Redesigning a nanobody against a cyclophilin TM1367-like protein

Our target is a cyclophilin TM1367-like domain-containing protein from Chloroflexota: MNQHKIKIKIGKIEIQGNMNGCETSIKLLDLLPIIAKVNTWGHEIYFPVGLGKEVEPNSSDIVESGSLAYWPPGDAFCIFYGKTPASTSTEIRAASPVTLLGNVLGDETVFKDVSSGEEITLERSS

Our starting nanobody, numbered sequentially along the chain as the target is: QVQLQESGGGLVQAGGSLRLSCAASGTTDSNNWYGWYRQAPGKEREFVATIADDGRIRYADSVKGRFTISRDNAKNTVYLQMNSLKPEDTAVYYCAVEPGEDRGDFYWGQGTQVTVSS

Modelled complex:
């Protein structure tokens, strides 16, 4: 079993995520716990994590609501919960290709009330 | 009420440059995201660049290194400097803003035509 669960906490929100076994997600798991301040970009929240990785060949700029991703230009962990400024009528899009790391478990629309500057804690869930 | 007025479009030869301007009014002083979008005939409107009130910037891959978004905070005006223009940059360019108090709501200008001849 190569999946790893994480816990995402912001204010009253506490929700789990599932991390896949790709190299980038494993490296991020090794950095946990992370405490940071979030930024918003449409229905995306993100924060820098210090991985310093480049765009991988199988990266995508099309994501799903609930996706967890790594965005190399910002060196950032991203949580998508709806359309971003880059989205089309039918697709949720990142600004540029991201590495998919996993997905939120549960209702990702809880993040709609998160503001830039709020503190997030990202930790392993065992 | 939010209003946006674009200017600076026109006809230009491939390899040339244009500078687009967008005068914005009716926004609050914080947490706004401003953007440039473009729509070519027969295609959906696509993201080009965004800039936040605090200066954070994002670019579409197709324009990175050639286009520069900037903001004059005193004039509440957003600019798009377009260099090394290619025929595929031909489109109507729209200014947009997502105000901080209305996140998820986008307000659009009327658009300005950019035509790049080969």
């Amino acid at each position: 079993m190569n999946q790893h669960k994480i816990k995402i906490k912001i204010g009253k929100i506490e929700i789990q995520g599932n991390m896949n076994g790709c190299e980038t997600s494993i490296k991020l798991l090794d950095l946990l716990p992370i405490i940071a301040k979030v930024n918003t970009w449409g229905h995306e929240i993100y924060f820098p994590v210090g991985l310093g990785k480049e765009v991988e060949p199988n990266s995508s700029d099309i994501v799903e609501s609930g996706s967890l991703a790594y965005w190399p230009p910002g060196d950032a962990f991203c949580i998508f919960y709806g359309k971003t400024p880059a989205s089309t009528s039918t697709e949720i899009r990142a600004a540029s290709p991201v590495t998919l790391l996993g997905n939120v478990l549960g209702d990702e629309t809880v993040f709609k009330d998160v503001s830039s500057g709020e503190e997030i804690t990202l930790e392993r869930s065992s | 009420q939010v209003q946006l007025q674009e200017s600076g479009g026109g006809l230009v030869q491939a390899g040339g440059s244009l500078r687009l301007s967008c005068a914005a009014s009716g926004t609050t002083d914080s947490n706004n995201w401003y953007g440039w979008y473009r729509q070519a005939p027969g295609k959906e409107r696509e993201f080009v660049a965004t800039i936040a009130d605090d200066g954070r910037i994002r670019y579409a891959d197709s324009v990175k290194g050639r286009f520069t978004i900037s903001r004059d905070n005193a004039k509440n005006t957003v600019y798009l400097q377009m260099n090394s223009l290619k025929p595929e940059d031909t489109a109507v360019y729209y200014c947009a803003v997502e105000p901080g108090e209305d996140r998820g709501d986008f307000y659009w200008g009327q658009g300005t035509q950019v035509t790049v001849s080969s």

Every structure and every change in binding we discuss is a computed prediction, and none has been measured.

Candidate 1. Following W33F, the binder is predicted to bind the target far less tightly than the starting design, our reference. In CDR1, W33 packs against the target's W41 and hydrogen-bonds to the backbone of its T40. Phenylalanine keeps an aromatic ring but has no NH to donate, and the variant finds no reliable binding pose. We might infer that, with the interface arranged as it is here, that hydrogen bond helps hold the binder in place.

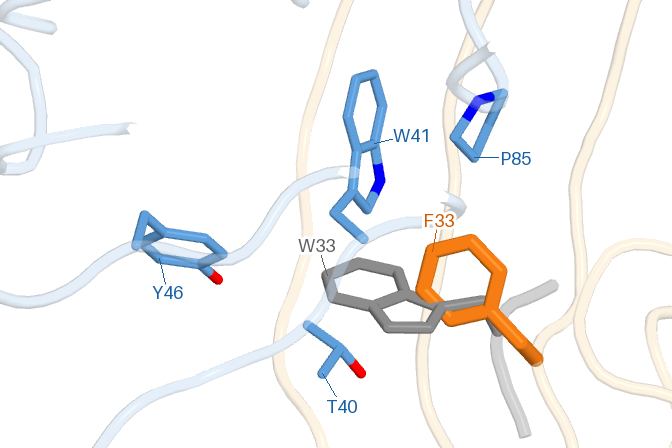
W33F beside target T40, W41, Y46 and P85, with the old side chain in gray, the new one in orange and the target's residues in blue. These views use one predicted model apiece and draw its polar contacts as dashes; only those that persist from model to model count as bonds in the text.

Candidate 2. Introducing T50L into the binder sharply lowers its predicted affinity. T50, in CDR2, makes a hydrogen bond to the target's W41. Leucine gives up the hydroxyl and takes more room, and no convincing complex emerges. Either the lost bond or crowding against the tryptophan could be responsible, so this spot seems to suit something small and polar.

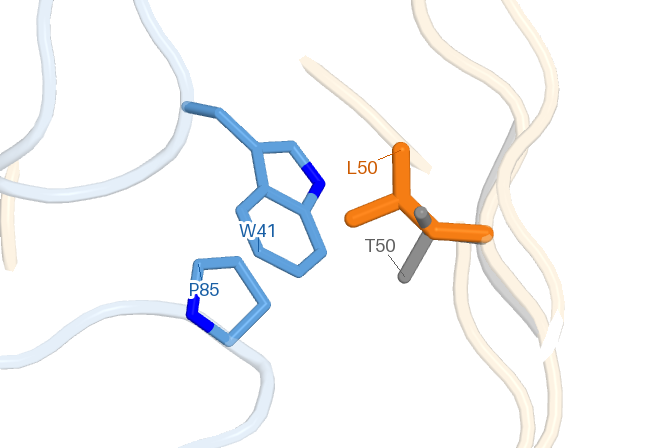
T50L near target W41 and P85, with the variant laid onto the reference's pose.

Candidate 3. With W33M, R103D and F106V, the binder likely ranks far below the reference. Besides removing the W33 ring, these swaps alter two CDR3 contacts. F106 rests on the target's P85, while R103 lies against target T40 and hydrogen-bonds to Y81 and the backbone of K112 and V114. Aspartate is short and negative, a poor partner for backbone carbonyls. But we have no dependable pose and three swaps at once, so we cannot assign the blame.

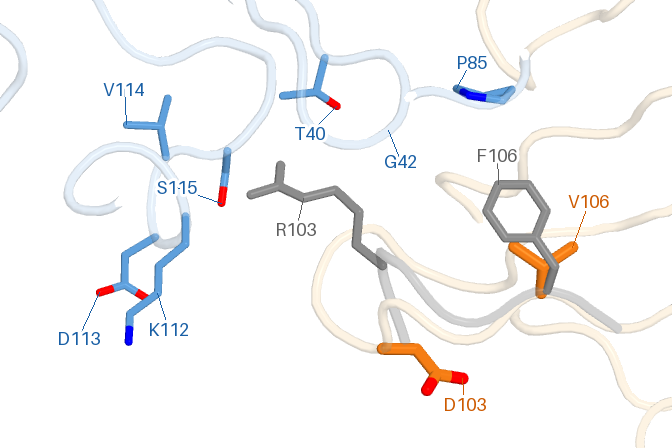
R103D and F106V, laid onto the reference's pose, with target T40, P85, K112 and V114 among the residues drawn.

Candidate 4. All told, the R58L variant is expected to bind much more weakly. Look at what R58 does from CDR2: it lies against the target's W41, Y46, W71 and A95, and forms a salt bridge with the target's E44. Arginine suits such a site because its flat, charged end can sit against aromatic rings while pairing with an acid. Leucine offers only a shorter hydrophobic surface, which apparently is not enough, and the binder's placement becomes uncertain.

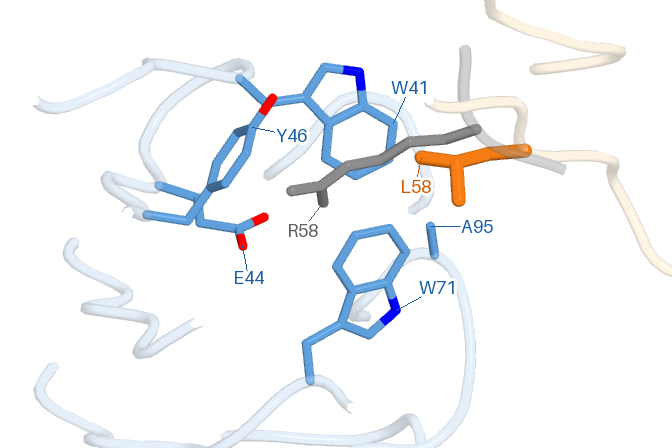
R58L among target W41, E44, Y46, W71 and A95.

Candidate 5. Following R103Y, we expect the binder to hold the target less tightly. Here we do get a pose to inspect. The tyrosine settles against target G42, H43, K83, T84 and P85, with a hydrogen bond to the T84 backbone. It has left behind the arginine's partners, T40, Y81, K112 and V114. The new contacts seem a poor trade for that polar network, and the reference stays.

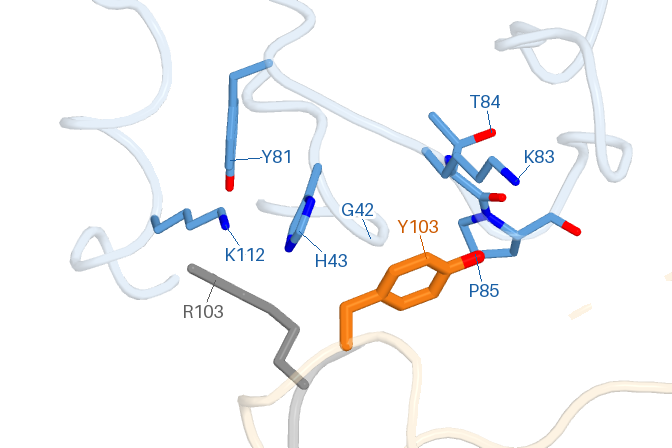
R103Y with target G42, H43, Y81, K83, T84, P85 and K112.

Candidate 6. Introducing G104R cuts the predicted affinity steeply. G104, in CDR3, only grazes the target's H43, yet with arginine there the binder has no well-defined position on the target. So slight a contact does not explain this. Perhaps the loop needs glycine's flexibility, or perhaps there is no room for a long side chain.

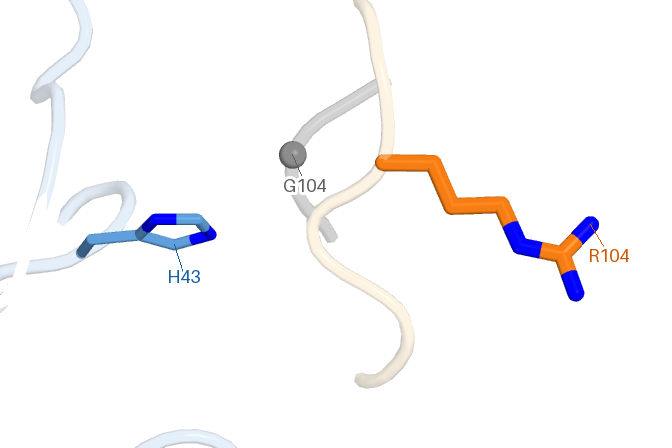
G104R next to target H43.

Candidate 7. With R58K, E98R and G104L, the binder likely falls well below the reference in affinity. Lysine keeps the charge at 58 but lacks arginine's flat end for the target's aromatic cluster. In CDR3, E98R reverses a charge that just brushes target G42, and G104L again puts bulk near target H43. No trustworthy pose results, and any of the three could be the cause. We therefore cannot say whether lysine alone would serve at 58.

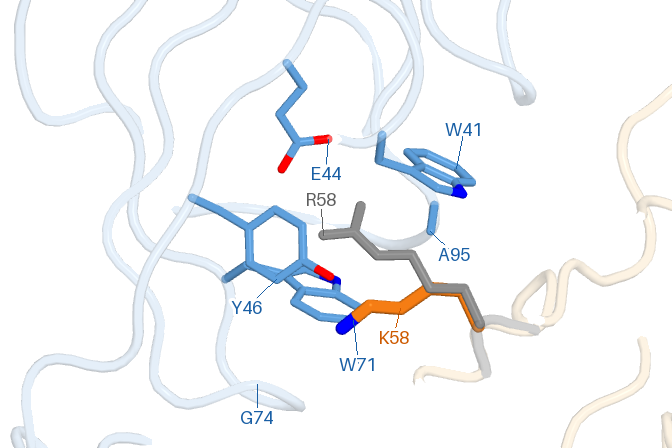
R58K, laid onto the reference's pose, with target W41, E44, Y46, W71 and A95 among the residues drawn.

Candidate 8. Overall, the R103I variant binds far more weakly in the prediction. Isoleucine's branched hydrocarbon side chain can make none of the hydrogen bonds that arginine offers to target Y81, K112 and V114, and this time no clear binding arrangement is found. Together with the tyrosine result, this suggests that position 103 needs reach and a suitably placed polar tip.

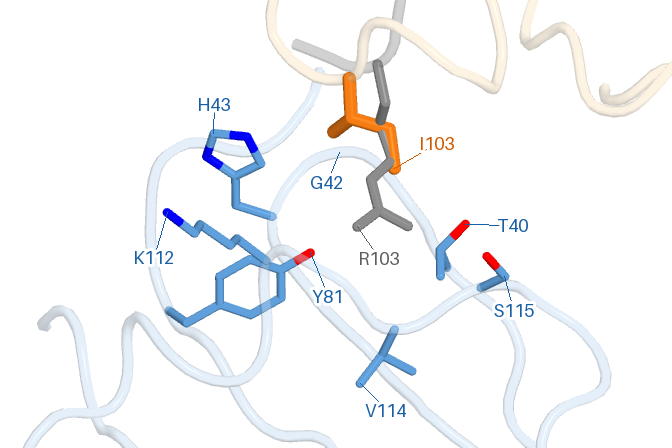
R103I, laid onto the reference's pose, near target T40, Y81, K112, V114 and S115.

Candidate 9. Following E98N, the modelled binding is much less tight. E98 makes only glancing contact with target G42, but the shorter, neutral asparagine leaves the complex without a settled pose. The contacts do not account for a loss this large. The glutamate may help shape CDR3, though that is a guess.

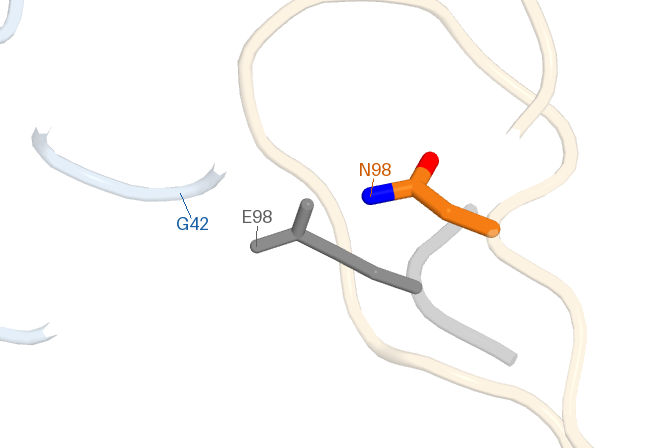
E98N next to target G42.

Candidate 10. Introducing R56V into the binder raises its predicted affinity. R56, in CDR2, touches the target's N39 and hydrogen-bonds to both N39 and Y46. Valine abandons those bonds and nestles against the rings of target Y46 and W71, a surface that plausibly favors a compact hydrophobic group. Notice that other contacts shift too. The binder's N32 gains hydrogen bonds to target T40 and S116, and its F106 leaves target P85. The binder's W33 picks up P85 and loses its bond to the T40 backbone. The gain may reflect this whole adjustment, and the R56V design becomes the reference.

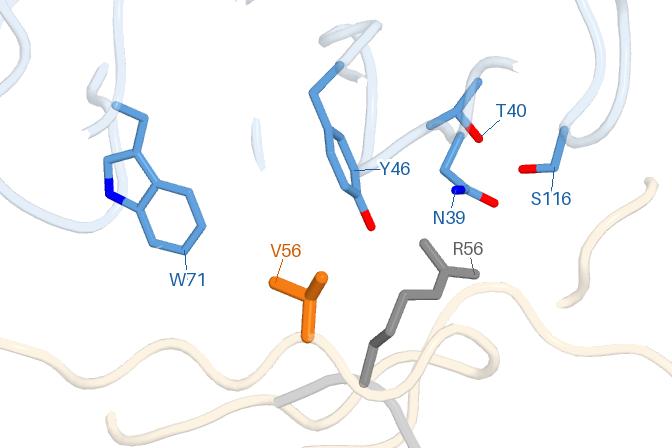
R56V with target N39, T40, Y46, W71 and S116.

Candidate 11. With G100I, the binder likely ranks alongside the reference in affinity. G100, in CDR3, has no consistent contact with the target, whereas isoleucine reaches target S116. A hydrophobic side chain touching a small polar residue at the end of the chain probably has little to gain. We keep the glycine.

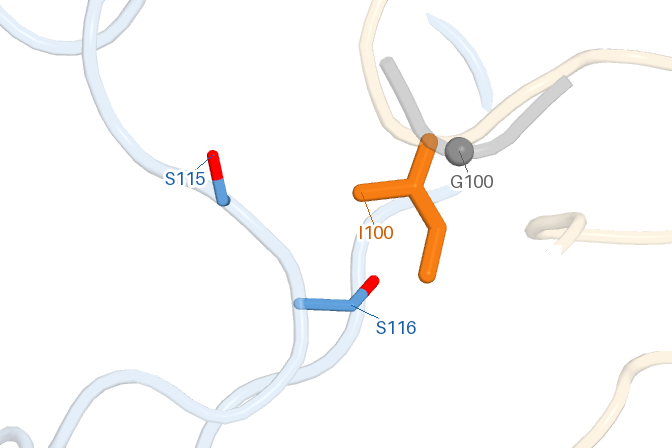
G100I beside target S115 and S116.

Candidate 12. All told, the variant with D54S, R103Q and F106L is predicted to bind more strongly. In the reference, R103 lies against target T40 and hydrogen-bonds to S115 and the backbone of K112 and V114. Glutamine fits against T40, Y81 and K112, bonding to Y81 and the backbone of F111 and V114. Its amide can both donate and accept, which may suit this site. In CDR2, D54 had hydrogen bonds to target N39 and Y46, which serine only skims. Position 106 has no lasting contact before or after. Elsewhere, the binder's E98 bonds to target T40 and its G100 makes a backbone-to-backbone bond with target S116, while framework Y37 loses its bond to the target's P85 backbone. We cannot credit any one swap, and all three go into the new reference.

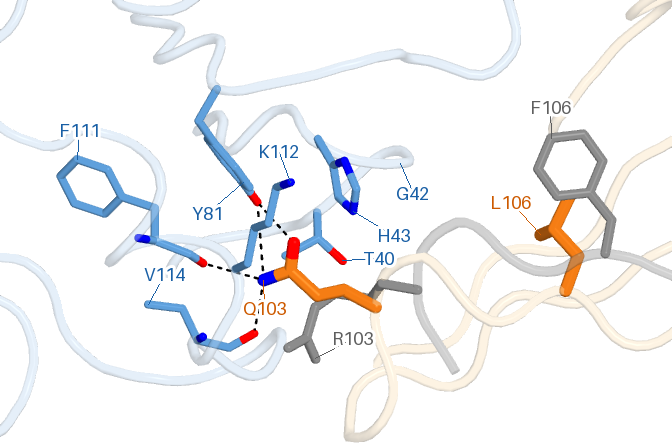
R103Q and F106L, with target T40, Y81, F111, K112 and V114 among the residues drawn.

Candidate 13. Following W33F, the binder is expected to bind more tightly than the reference. This is the very swap that cost so much in candidate 1, so what has changed? Since R56V, W33 has lost its bond to the target's T40 backbone and simply packs against W41 and P85. Phenylalanine keeps both contacts, so the likely reading is that the indole NH is now dispensable. The binder's S54 also gains a hydrogen bond to target N39, while the bonds from its E98 to T40 and its G100 to S116 disappear. These exchanges do not clearly explain the gain itself. We carry F33 forward in the reference.

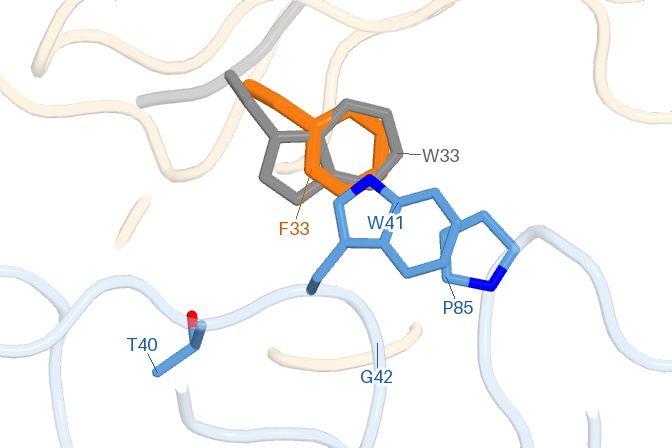
W33F with target T40, W41, G42 and P85.

Candidate 14. Introducing Q103Y greatly lowers the computed affinity. Glutamine's contacts with target T40, Y81, F111, K112 and V114 all go, and the tyrosine is left touching and hydrogen-bonding to S115. In two different backgrounds, then, tyrosine has ended up outside this polar site. A large, rigid ring probably cannot place its hydroxyl where the target needs it.

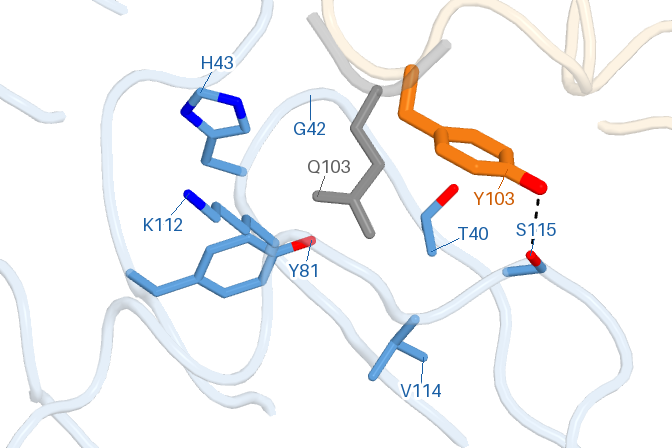
Q103Y near target T40, Y81, K112, V114 and S115.

Candidate 15. With N31I, D53S and Q103K, the binder likely ranks far beneath the reference. Neither position 31 in CDR1 nor position 53 in CDR2 holds a steady target contact, before or after. Lysine at 103 still touches target T40, bonds to the backbone of K112 and V114, and adds a bond from its own backbone to H43. It loses the bonds to Y81 and F111, and the packing against Y81 and K112. That may matter, but the other two swaps could be disturbing their loops, so the cause stays open.

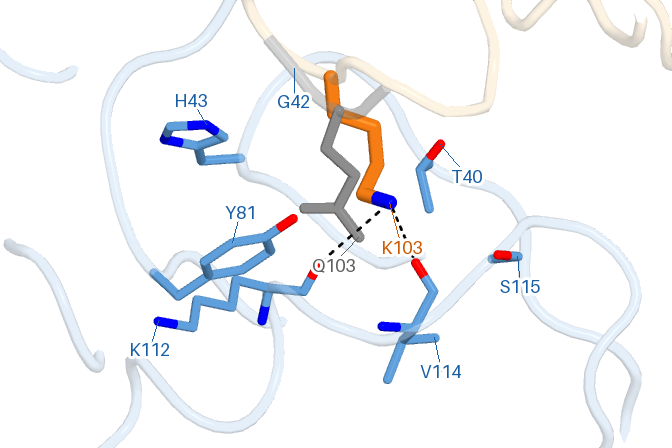
Q103K near target T40, H43, Y81, K112 and V114.

Our best design is therefore candidate 13, which carries W33F, D54S, R56V, R103Q and F106L. It has a confidently modelled interface and is predicted to bind far better than the start.

Here is its sequence: QVQLQESGGGLVQAGGSLRLSCAASGTTDSNNFYGWYRQAPGKEREFVATIADSGVIRYADSVKGRFTISRDNAKNTVYLQMNSLKPEDTAVYYCAVEPGEDQGDLYWGQGTQVTVSS

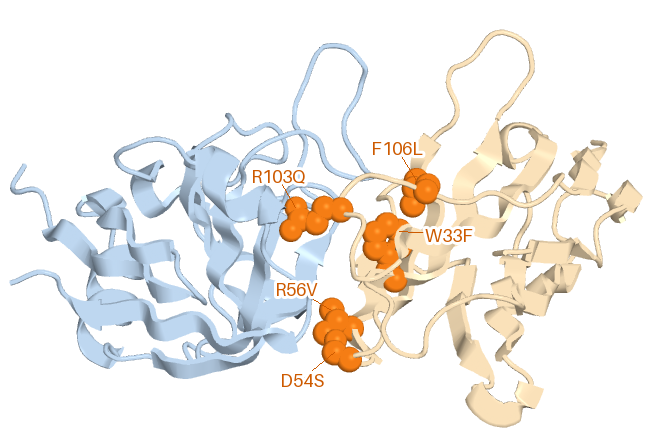
The whole final complex, with the target in pale blue, the binder in pale orange and the side chains that differ from the start as orange spheres.

So what does this target want? The predictions favor a binder built around the target's W41, with aromatic rings at binder positions 33 and 47 covering both W41 and P85, and a small hydroxyl at 50 bonding to W41. They favor arginine at 58, joining the target's aromatic cluster to its E44, and a compact hydrophobic residue at 56 against target Y46 and W71. At 103 they favor a flexible polar side chain that reaches the target's backbone around F111 to V114. The best design uses glutamine, though that swap was never tried alone. Around this core, binder N32 bonds to target T40 and S116, S54 to N39, E98 to the G42 backbone, and the binder's framework E44 to S89. One like-charge pair remains untested, the binder's D61 near the target's D61.

The predictions argue against leucine at 50 or 58, tyrosine or isoleucine at 103, and replacing E98 or G104, however lightly those two seem to touch the target. They also depend on context: phenylalanine at 33 is favored only in the later design, where tryptophan no longer makes its hydrogen bond.